Nanobody edits against a (2Fe-2S)-binding protein from Actinomycetota

The surface the nanobody covers on this target is a patchwork. Short nonpolar stretches on strands and helices lie next to acidic and basic side chains, and several loops offer exposed backbone. A binder here has to fit greasy side chains into the nonpolar stretches and also answer the charges around them. The target is a (2Fe-2S)-binding protein from Actinomycetota, a member of a broad group of proteins whose iron-sulfur clusters commonly carry electrons.

No one has measured binding here: the structures and the effects of the edits alike are computed by a structure prediction model.

Target sequence: MAEDDPVTCALDVNGRAETVSVPPRRTLADALRDHGLTGTRLGCEHGVCGACTVLMDGRPVRSCLALAVQAEGSRIETIEGDAPELGALRQAFDTGGALQCGFCTPGFLMLAAGLLRDEPGASPERVREVISSNLCRCTGGVPIVNAVLAAQRELAARPSTGSAS
Starting nanobody sequence: QVQLQESGGGLVQAGGSLRLSCAASGQTSSIVLMGWFRQAPGKEREFVALINWIRGRTYYADSVQGRFTISRDNAETTVYLQMNSLKPEDTAVYYCAAVVETGRGVPENEEYWGQGTQVTVSS

Backbone model:
Amino acid sequence: MAEDDPVTCALDVNGRAETVSVPPRRTLADALRDHGLTGTRLGCEHGVCGACTVLMDGRPVRSCLALAVQAEGSRIETIEGDAPELGALRQAFDTGGALQCGFCTPGFLMLAAGLLRDEPGASPERVREVISSNLCRCTGGVPIVNAVLAAQRELAARPSTGSAS
Amino acid sequence: QVQLQESGGGLVQAGGSLRLSCAASGQTSSIVLMGWFRQAPGKEREFVALINWIRGRTYYADSVQGRFTISRDNAETTVYLQMNSLKPEDTAVYYCAAVVETGRGVPENEEYWGQGTQVTVSS
Repeated sequence: MAEDDPVTCALDVNGRAETVSVPPRRTLADALRDHGLTGTRLGCEHGVCGACTVLMDGRPVRSCLALAVQAEGSRIETIEGDAPELGALRQAFDTGGALQCGFCTPGFLMLAAGLLRDEPGASPERVREVISSNLCRCTGGVPIVNAVLAAQRELAARPSTGSAS
Repeated sequence: QVQLQESGGGLVQAGGSLRLSCAASGQTSSIVLMGWFRQAPGKEREFVALINWIRGRTYYADSVQGRFTISRDNAETTVYLQMNSLKPEDTAVYYCAAVVETGRGVPENEEYWGQGTQVTVSS
């Protein structure tokens, strides 16, 4: 199939500005990979849980379904970035044994990072709602929800490194 | 859940102008992109112009750059294509397209298409 004429699209990925030339229907995931931004995984091969989940201006989107032109002007954060929520989340998932669905884990981590940034005091019911309503049903959700709640407590309890009395 | 209705097509002489309209209805608050594609007889559908609905950034195919202008009316969720300096090569069925984010947490994109409007440019 012939592809459409490319357009120029300026992306901000994990704080790095990237200019790409892509057909207008190119997915965000494919655009990042084609430009050598290999941190974005093509987890869409596993369906709905999406290793390709990224944050677009702090909200989760599936980069394998989102278009690159849709992302222009936004800040994109990926699983390979250093979002402050990701450290606590990775540790809690590892400690809590929530890594058994390895194909789904990156999507849950990014979704949870977005939730905890937007709603740092989210109730357990709210966490359960977000994890349940936006994720594939192939995983047992209880360990994942518990890991997110543990990361939430960890983030809420952290003093800043500059808060010495 | 989104319906697209094109209008404004017709017959025009080369060098003339037309303005296409595409009104979206339904669950339009989740539209993230709108734009225009075209299909000439015997050819594949090709990109013409897009507008990022959230940020207003516009994009054009090389063949129409400088001659066509895409614009929007947010209040009526309508996209326009002003086509100037029309050439016989612009003859095609023009389709309106929209991309909609669906879902409550991790959105999924869905594409919607209009039925098309004929533009014929005579020499």

Residues are numbered sequentially along each chain as shown, not by an antibody scheme. In the starting model, CDR1 and CDR2 lie over the target's V7, V69, Q70 and E72, while CDR3 runs along the strand from R59 to R62 and reaches L65. Framework residues E44, F47 and D62 meet the target's first few residues. Each trial below is compared with the parent sequence, the best design up to that point.

Trial 1. The edit is S30G, in CDR1. The serine has no steady contact with the target. The edit is predicted to strengthen binding, and S30G joins the parent sequence. The new glycine touches nothing on the target either, so the contacts do not explain the gain. Glycine does make a backbone more flexible, but whether that matters here is open.

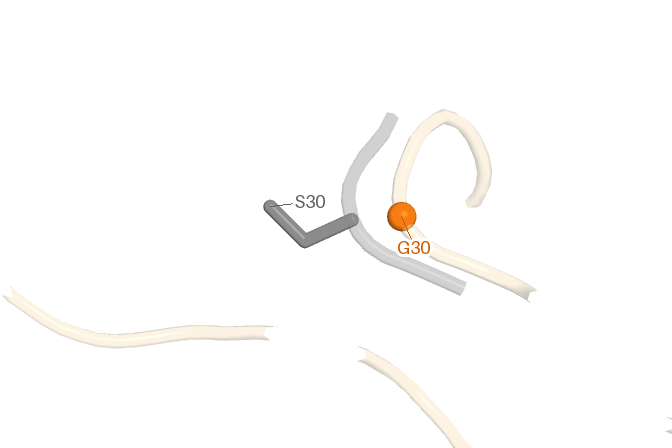
Close-up of S30G, with the old side chain in gray, the new one in orange and target residues in blue, though none is close enough to be drawn. Here and below, any dashes link polar atoms that lie close in one sampled model; some don't hold up in repeat predictions, and the text doesn't count them.

Trial 2. The edit is Y59L, in CDR2. The tyrosine packs against the target's V7 and V69 and hydrogen-bonds to E72. By the model, the leucine variant is far less likely to bind, and the parent sequence stays as it was. The model cannot place this variant with confidence, so there are no new contacts to read. Leucine is nonpolar like the surface around V7 and V69, but it has no hydroxyl to hydrogen-bond with E72, which is a likely reason for the loss.

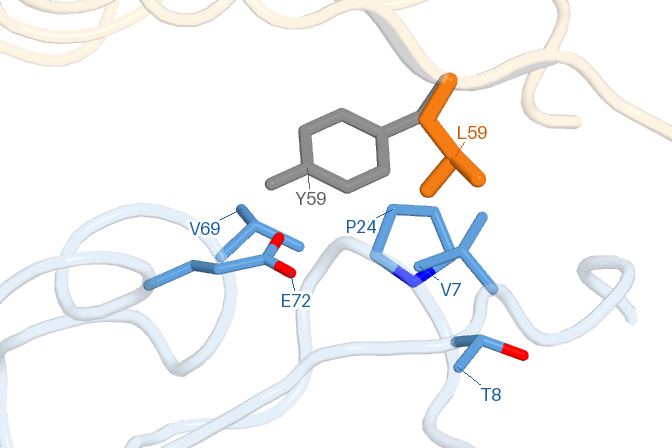
Close-up of Y59L, laid onto the earlier design's pose, with the target's V7, V69 and E72 among the residues drawn.

Trial 3. The edit is Y59F, at the same CDR2 position, where the tyrosine still touches V7, V69 and E72 of the target. Phenylalanine keeps the aromatic ring and removes only the hydroxyl. Predicted affinity falls steeply, and the edit is dropped. Again the model settles on no reliable pose. Since the ring is retained, the missing hydroxyl is the natural suspect, probably through its bond to E72.

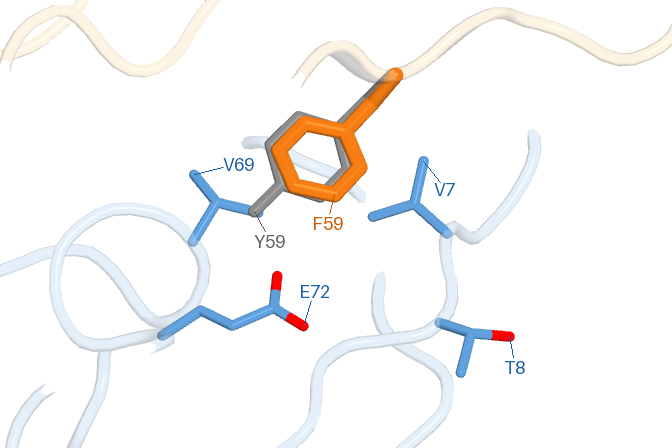
Close-up of Y59F, laid onto the earlier design's pose, with the target's V7, V69 and E72 among the residues drawn.

Trial 4. The edits are G105P/P107V, both in CDR3. G105 has no steady contact, and P107 only grazes the target's R59, P60 and R62. Together the edits are predicted to be helpful, and both enter the parent sequence. P105 now packs against the target's V130. V107 packs against V61 and pairs backbone to backbone with P60 and R62. Added nonpolar contact is a plausible reason, but this trial cannot divide the credit between the two edits.

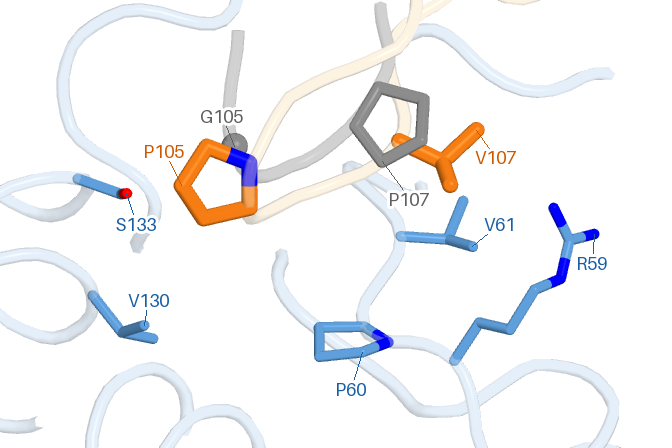
Close-up of G105P and P107V, with the target's R59, P60, V61, V130 and S133 drawn.

Trial 5. The edits are R55T/E108W, in CDR2 and CDR3. R55 packs on the target's G73 and hydrogen-bonds to the backbone of E72 and G73. E108 packs on R62 and L65 and forms a salt bridge with R62. The pair is predicted to weaken binding, and the parent sequence is kept. T55 is left with only a slight touch on E72, while W108 still packs on R62 and L65 but has no charge to offer R62. R57 also loses its hydrogen bond to the backbone of T8. Lost polar contacts may explain the drop, though the harm cannot be pinned on either edit.

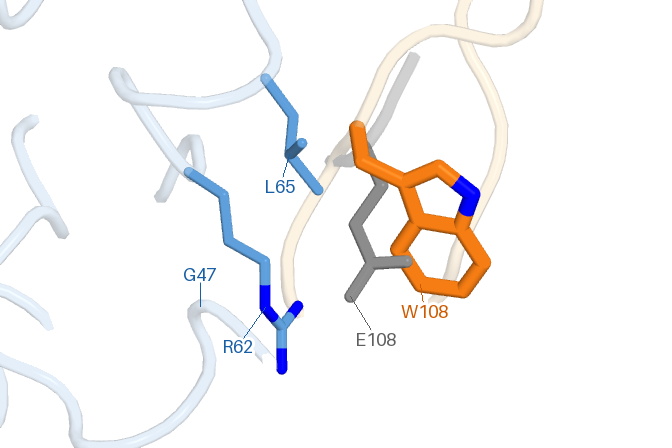
Close-up of E108W, with the target's G47, R62 and L65 drawn.

Trial 6. The edit is V107P, which restores the starting residue in CDR3 while P105 stays. V107 packs on the target's V61 and shares backbone hydrogen bonds with P60 and R62. The change is predicted to be harmless, with no clear shift either way, and it is not carried forward. P107 sits only loosely against the strand, and the backbone bonds are gone, as expected of a residue with no backbone N–H. E108 loses its packing and salt bridge with R62, and R55 its bond to the backbone of E72, while N52 gains one to the backbone of Q70 and R57 packs on E72. Because P105 without V107 does about as well as the pair, G105P probably accounts for most of the gain in trial 4.

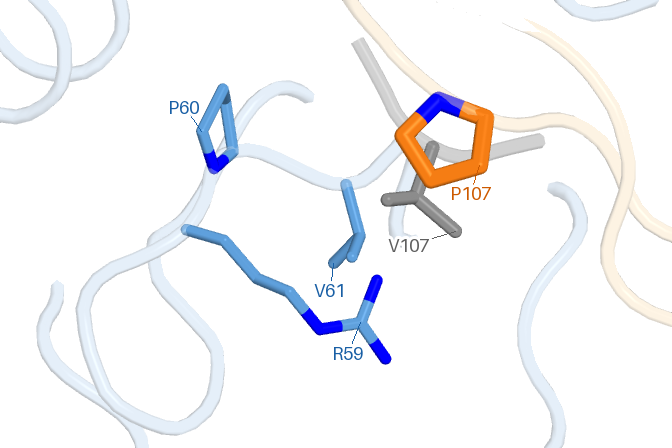
Close-up of V107P, with the target's R59, P60 and V61 drawn.

Trial 7. The edit is Y59I, in CDR2, again replacing the tyrosine that packs on V7 and V69 of the target and bonds to E72. This edit is predicted to be very harmful, and the parent sequence stands. No trustworthy pose emerges. Isoleucine, like leucine and phenylalanine, is nonpolar and has no hydroxyl, so all three results fit a need for that group.

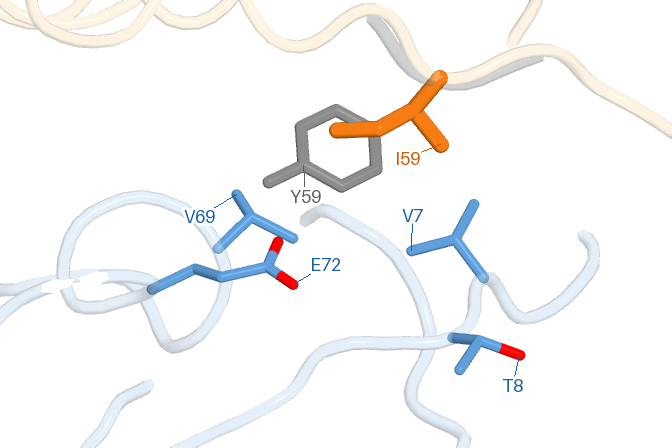
Close-up of Y59I, laid onto the earlier design's pose, with the target's V7, V69 and E72 among the residues drawn.

Trial 8. The edits are V32R/R55Y, in CDR1 and CDR2. V32 packs on the target's Q70; R55 packs on G73 and bonds to the backbone of E72 and G73. Predicted affinity neither rises nor falls appreciably, and the pair is left out. R32 still packs on Q70, and Y55 packs on G73 while hydrogen-bonding to D57. N52 gains a bond to the backbone of E72, and R57 packs on E72. The new contacts probably make up for those lost.

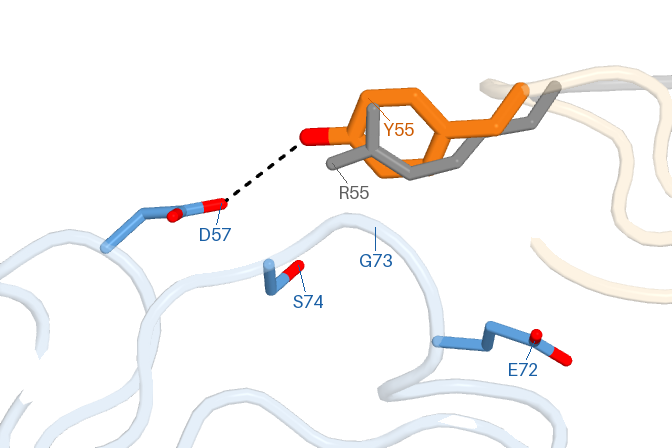
Close-up of R55Y, with the target's D57, E72, G73 and S74 drawn.

Trial 9. The edit is R55L, on its own in CDR2, replacing the arginine that packs on the target's G73 and bonds to the backbone of E72 and G73. The model sees this as about as likely to bind as before, and R55 is retained. L55 packs on E72 and G73, and R57 now packs on E72 as well. The added packing may offset the lost hydrogen bonds.

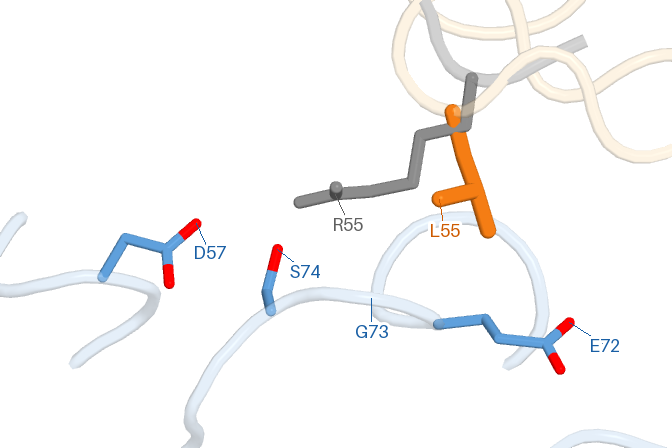
Close-up of R55L, with the target's D57, E72, G73 and S74 drawn.

Trial 10. The edit is N109Y, near the end of CDR3. N109 packs on the target's L65, bonds to its backbone, and hydrogen-bonds to Q70. With tyrosine here, the design is more likely to bind, by the model, and N109Y becomes part of the parent sequence. Y109 packs on L65, A66 and Q70 and keeps a hydrogen bond to Q70. Y59 gains a bond to the backbone of V69, while L33 gives up its packing on L67 and Q70. The larger aromatic side chain covers more of this surface and remains able to hydrogen-bond, a likely source of the gain.

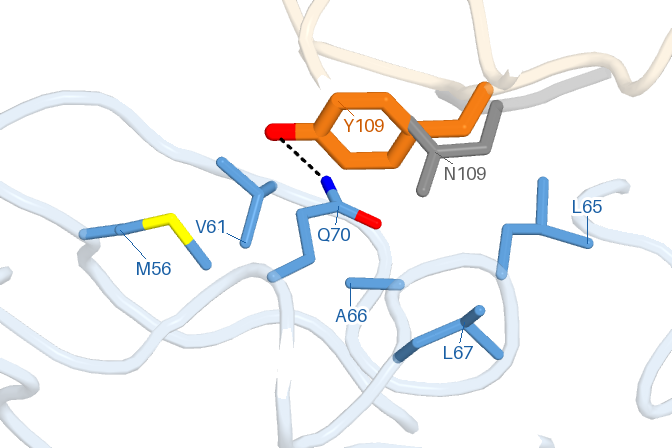
Close-up of N109Y, with the target's L65, A66 and Q70 among the residues drawn.

Trial 11. The edit is V106E, in the middle of CDR3. V106 packs on the target's P60, V61 and R62. The edit is predicted to weaken binding greatly, and the valine stays. The model offers no dependable pose. R62 might seem a partner for the new negative charge, but setting that charge against P60 and V61 is probably costly.

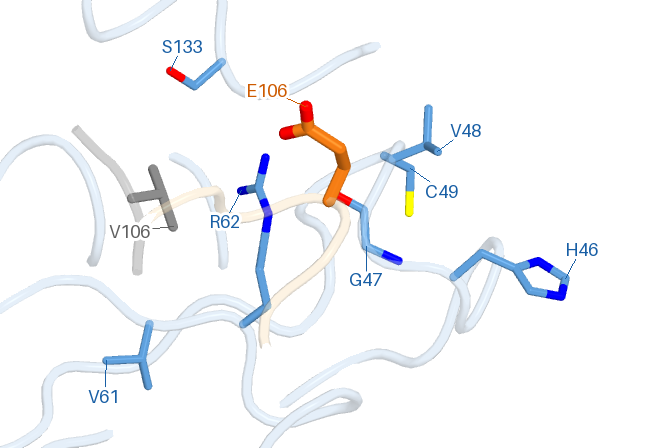
Close-up of V106E, laid onto the earlier design's pose, with the target's V61 and R62 among the residues drawn.

Trial 12. The edit is E101D, in CDR3. E101 forms a salt bridge with the target's R59, and aspartate has the same charge on a shorter side chain. Predicted affinity drops sharply, so E101 remains. D101 still forms the salt bridge, but P105 no longer packs on V130. The shorter reach may shift the loop, although the contacts only partly explain so large a loss.

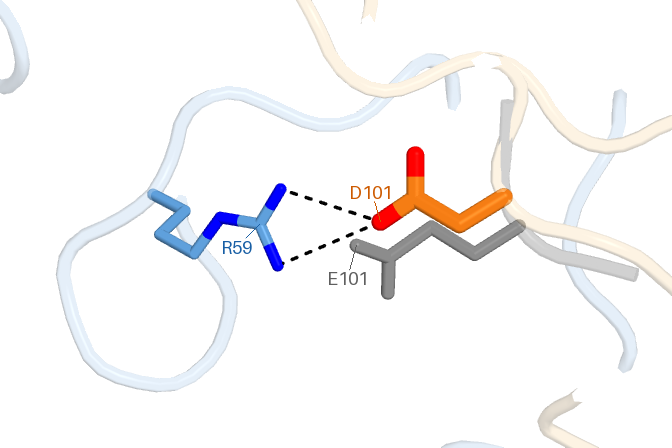
Close-up of E101D, with the target's R59 drawn.

Trial 13. The edit is V107I, in CDR3. V107 packs on the target's R59 and V61 and shares backbone hydrogen bonds with P60 and R62. The larger side chain is predicted to make little difference, and the parent sequence is unchanged. I107 repeats every one of those contacts, and neighboring V106 also packs on L111. Similar shape and polarity probably explain the similar result.

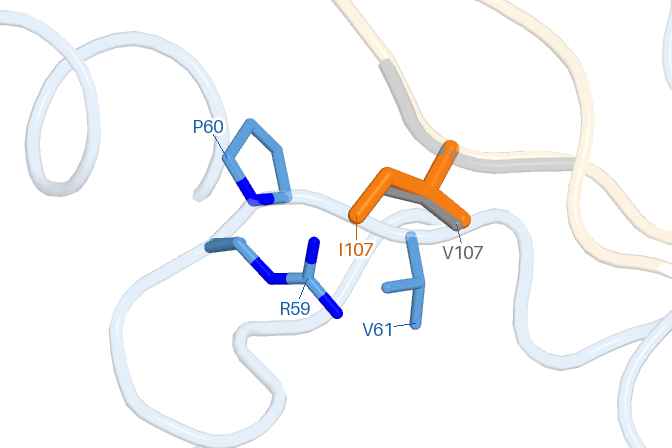
Close-up of V107I, with the target's R59, P60 and V61 drawn.

Trial 14. The edits are V32S/N52Y, in CDR1 and CDR2. V32 packs on the target's Q70, and N52 hydrogen-bonds to the backbone of Q70. The double variant is far less likely to bind, by the model, and neither edit is kept. It has no confident placement from which to read contacts. Tyrosine is much bulkier than asparagine and may not fit at position 52, but the two edits were not separated.

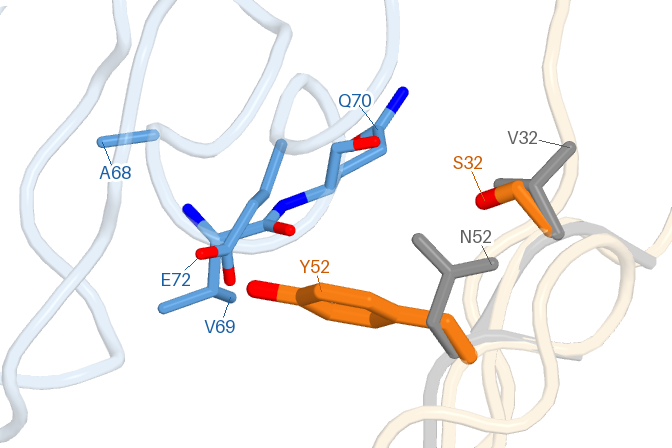
Close-up of V32S and N52Y, laid onto the earlier design's pose, with the target's A68, V69, Q70 and E72 drawn.

Trial 15. The edit is V99N, at the start of CDR3. V99 makes only slight contact with the target's L67 and Q70. The edit is predicted to be neutral, and V99 is kept. N99 hydrogen-bonds to Q70, but Y109 loses its own bond to that residue. L33 packs on L67, and N52 bonds to the backbone of V69. One polar contact with Q70 seems to have replaced another.

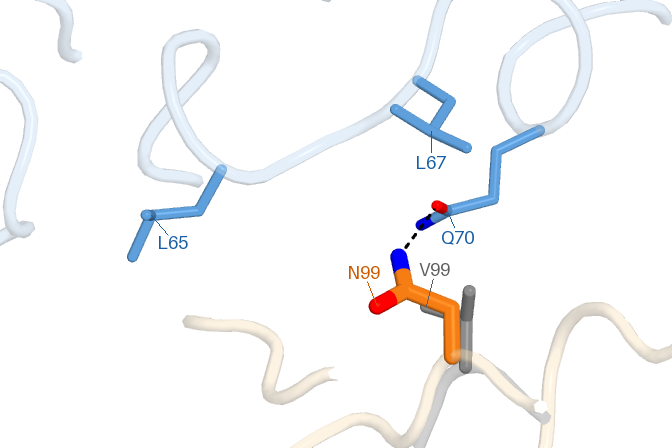
Close-up of V99N, with the target's L65, L67 and Q70 drawn.

Trial 16. The edits are R57K/R104D, in CDR2 and CDR3. R57 bonds to the backbone of the target's T8 and forms a salt bridge with E72; R104 lies near R59, a like charge. Together the edits are predicted to be severely harmful, and the parent sequence is retained. The model finds no pose it trusts. Lysine keeps the positive charge but has fewer groups for hydrogen bonding, which may matter at position 57. D104 would remove the like charge near R59, yet any benefit does not rescue the pair.

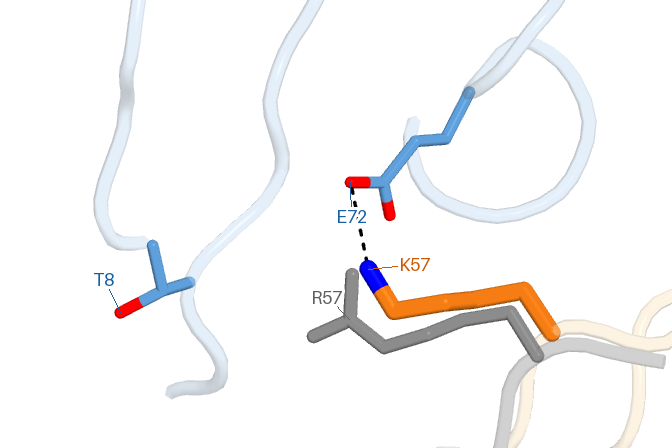
Close-up of R57K, with the target's T8 and E72 drawn.

The best design overall is the parent sequence after trial 10, which carries S30G, G105P, P107V and N109Y. By the model, it is far more likely to bind than the starting design.

Final nanobody sequence: QVQLQESGGGLVQAGGSLRLSCAASGQTSGIVLMGWFRQAPGKEREFVALINWIRGRTYYADSVQGRFTISRDNAETTVYLQMNSLKPEDTAVYYCAAVVETGRPVVEYEEYWGQGTQVTVSS

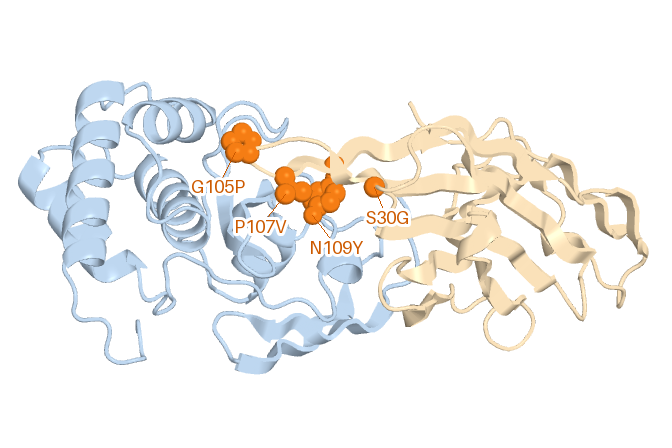
The whole final complex, with the target in pale blue, the binder in pale orange and the side chains that differ from the start as orange spheres.

What this target wants from a binder, as far as the predictions go, is a few exacting contacts within a more forgiving interface. The clearest is position 59, where they favor tyrosine, which can pack on the target's V7 and V69 and hydrogen-bond to E72; nonpolar replacements without the hydroxyl all do badly. Position 106 favors a nonpolar side chain against P60 and V61, and a negative charge there is best avoided. Position 101 favors glutamate facing R59, since even the shorter aspartate fares much worse.

Nearby, the predictions favor a large aromatic side chain that can also hydrogen-bond at position 109, over L65, A66 and Q70, and proline at position 105, beside V130. Glycine at position 30 is also favored, for reasons the contacts do not show. Position 107 is tolerant: valine, isoleucine and proline perform about equally once P105 is present. Position 55 accepts leucine alone, and tyrosine alongside V32R, while position 99 accepts asparagine.

Some lessons stay tentative because edits came together. Keeping N52, R57, R104 and E108 is the cautious choice, but no trial shows which of them is essential.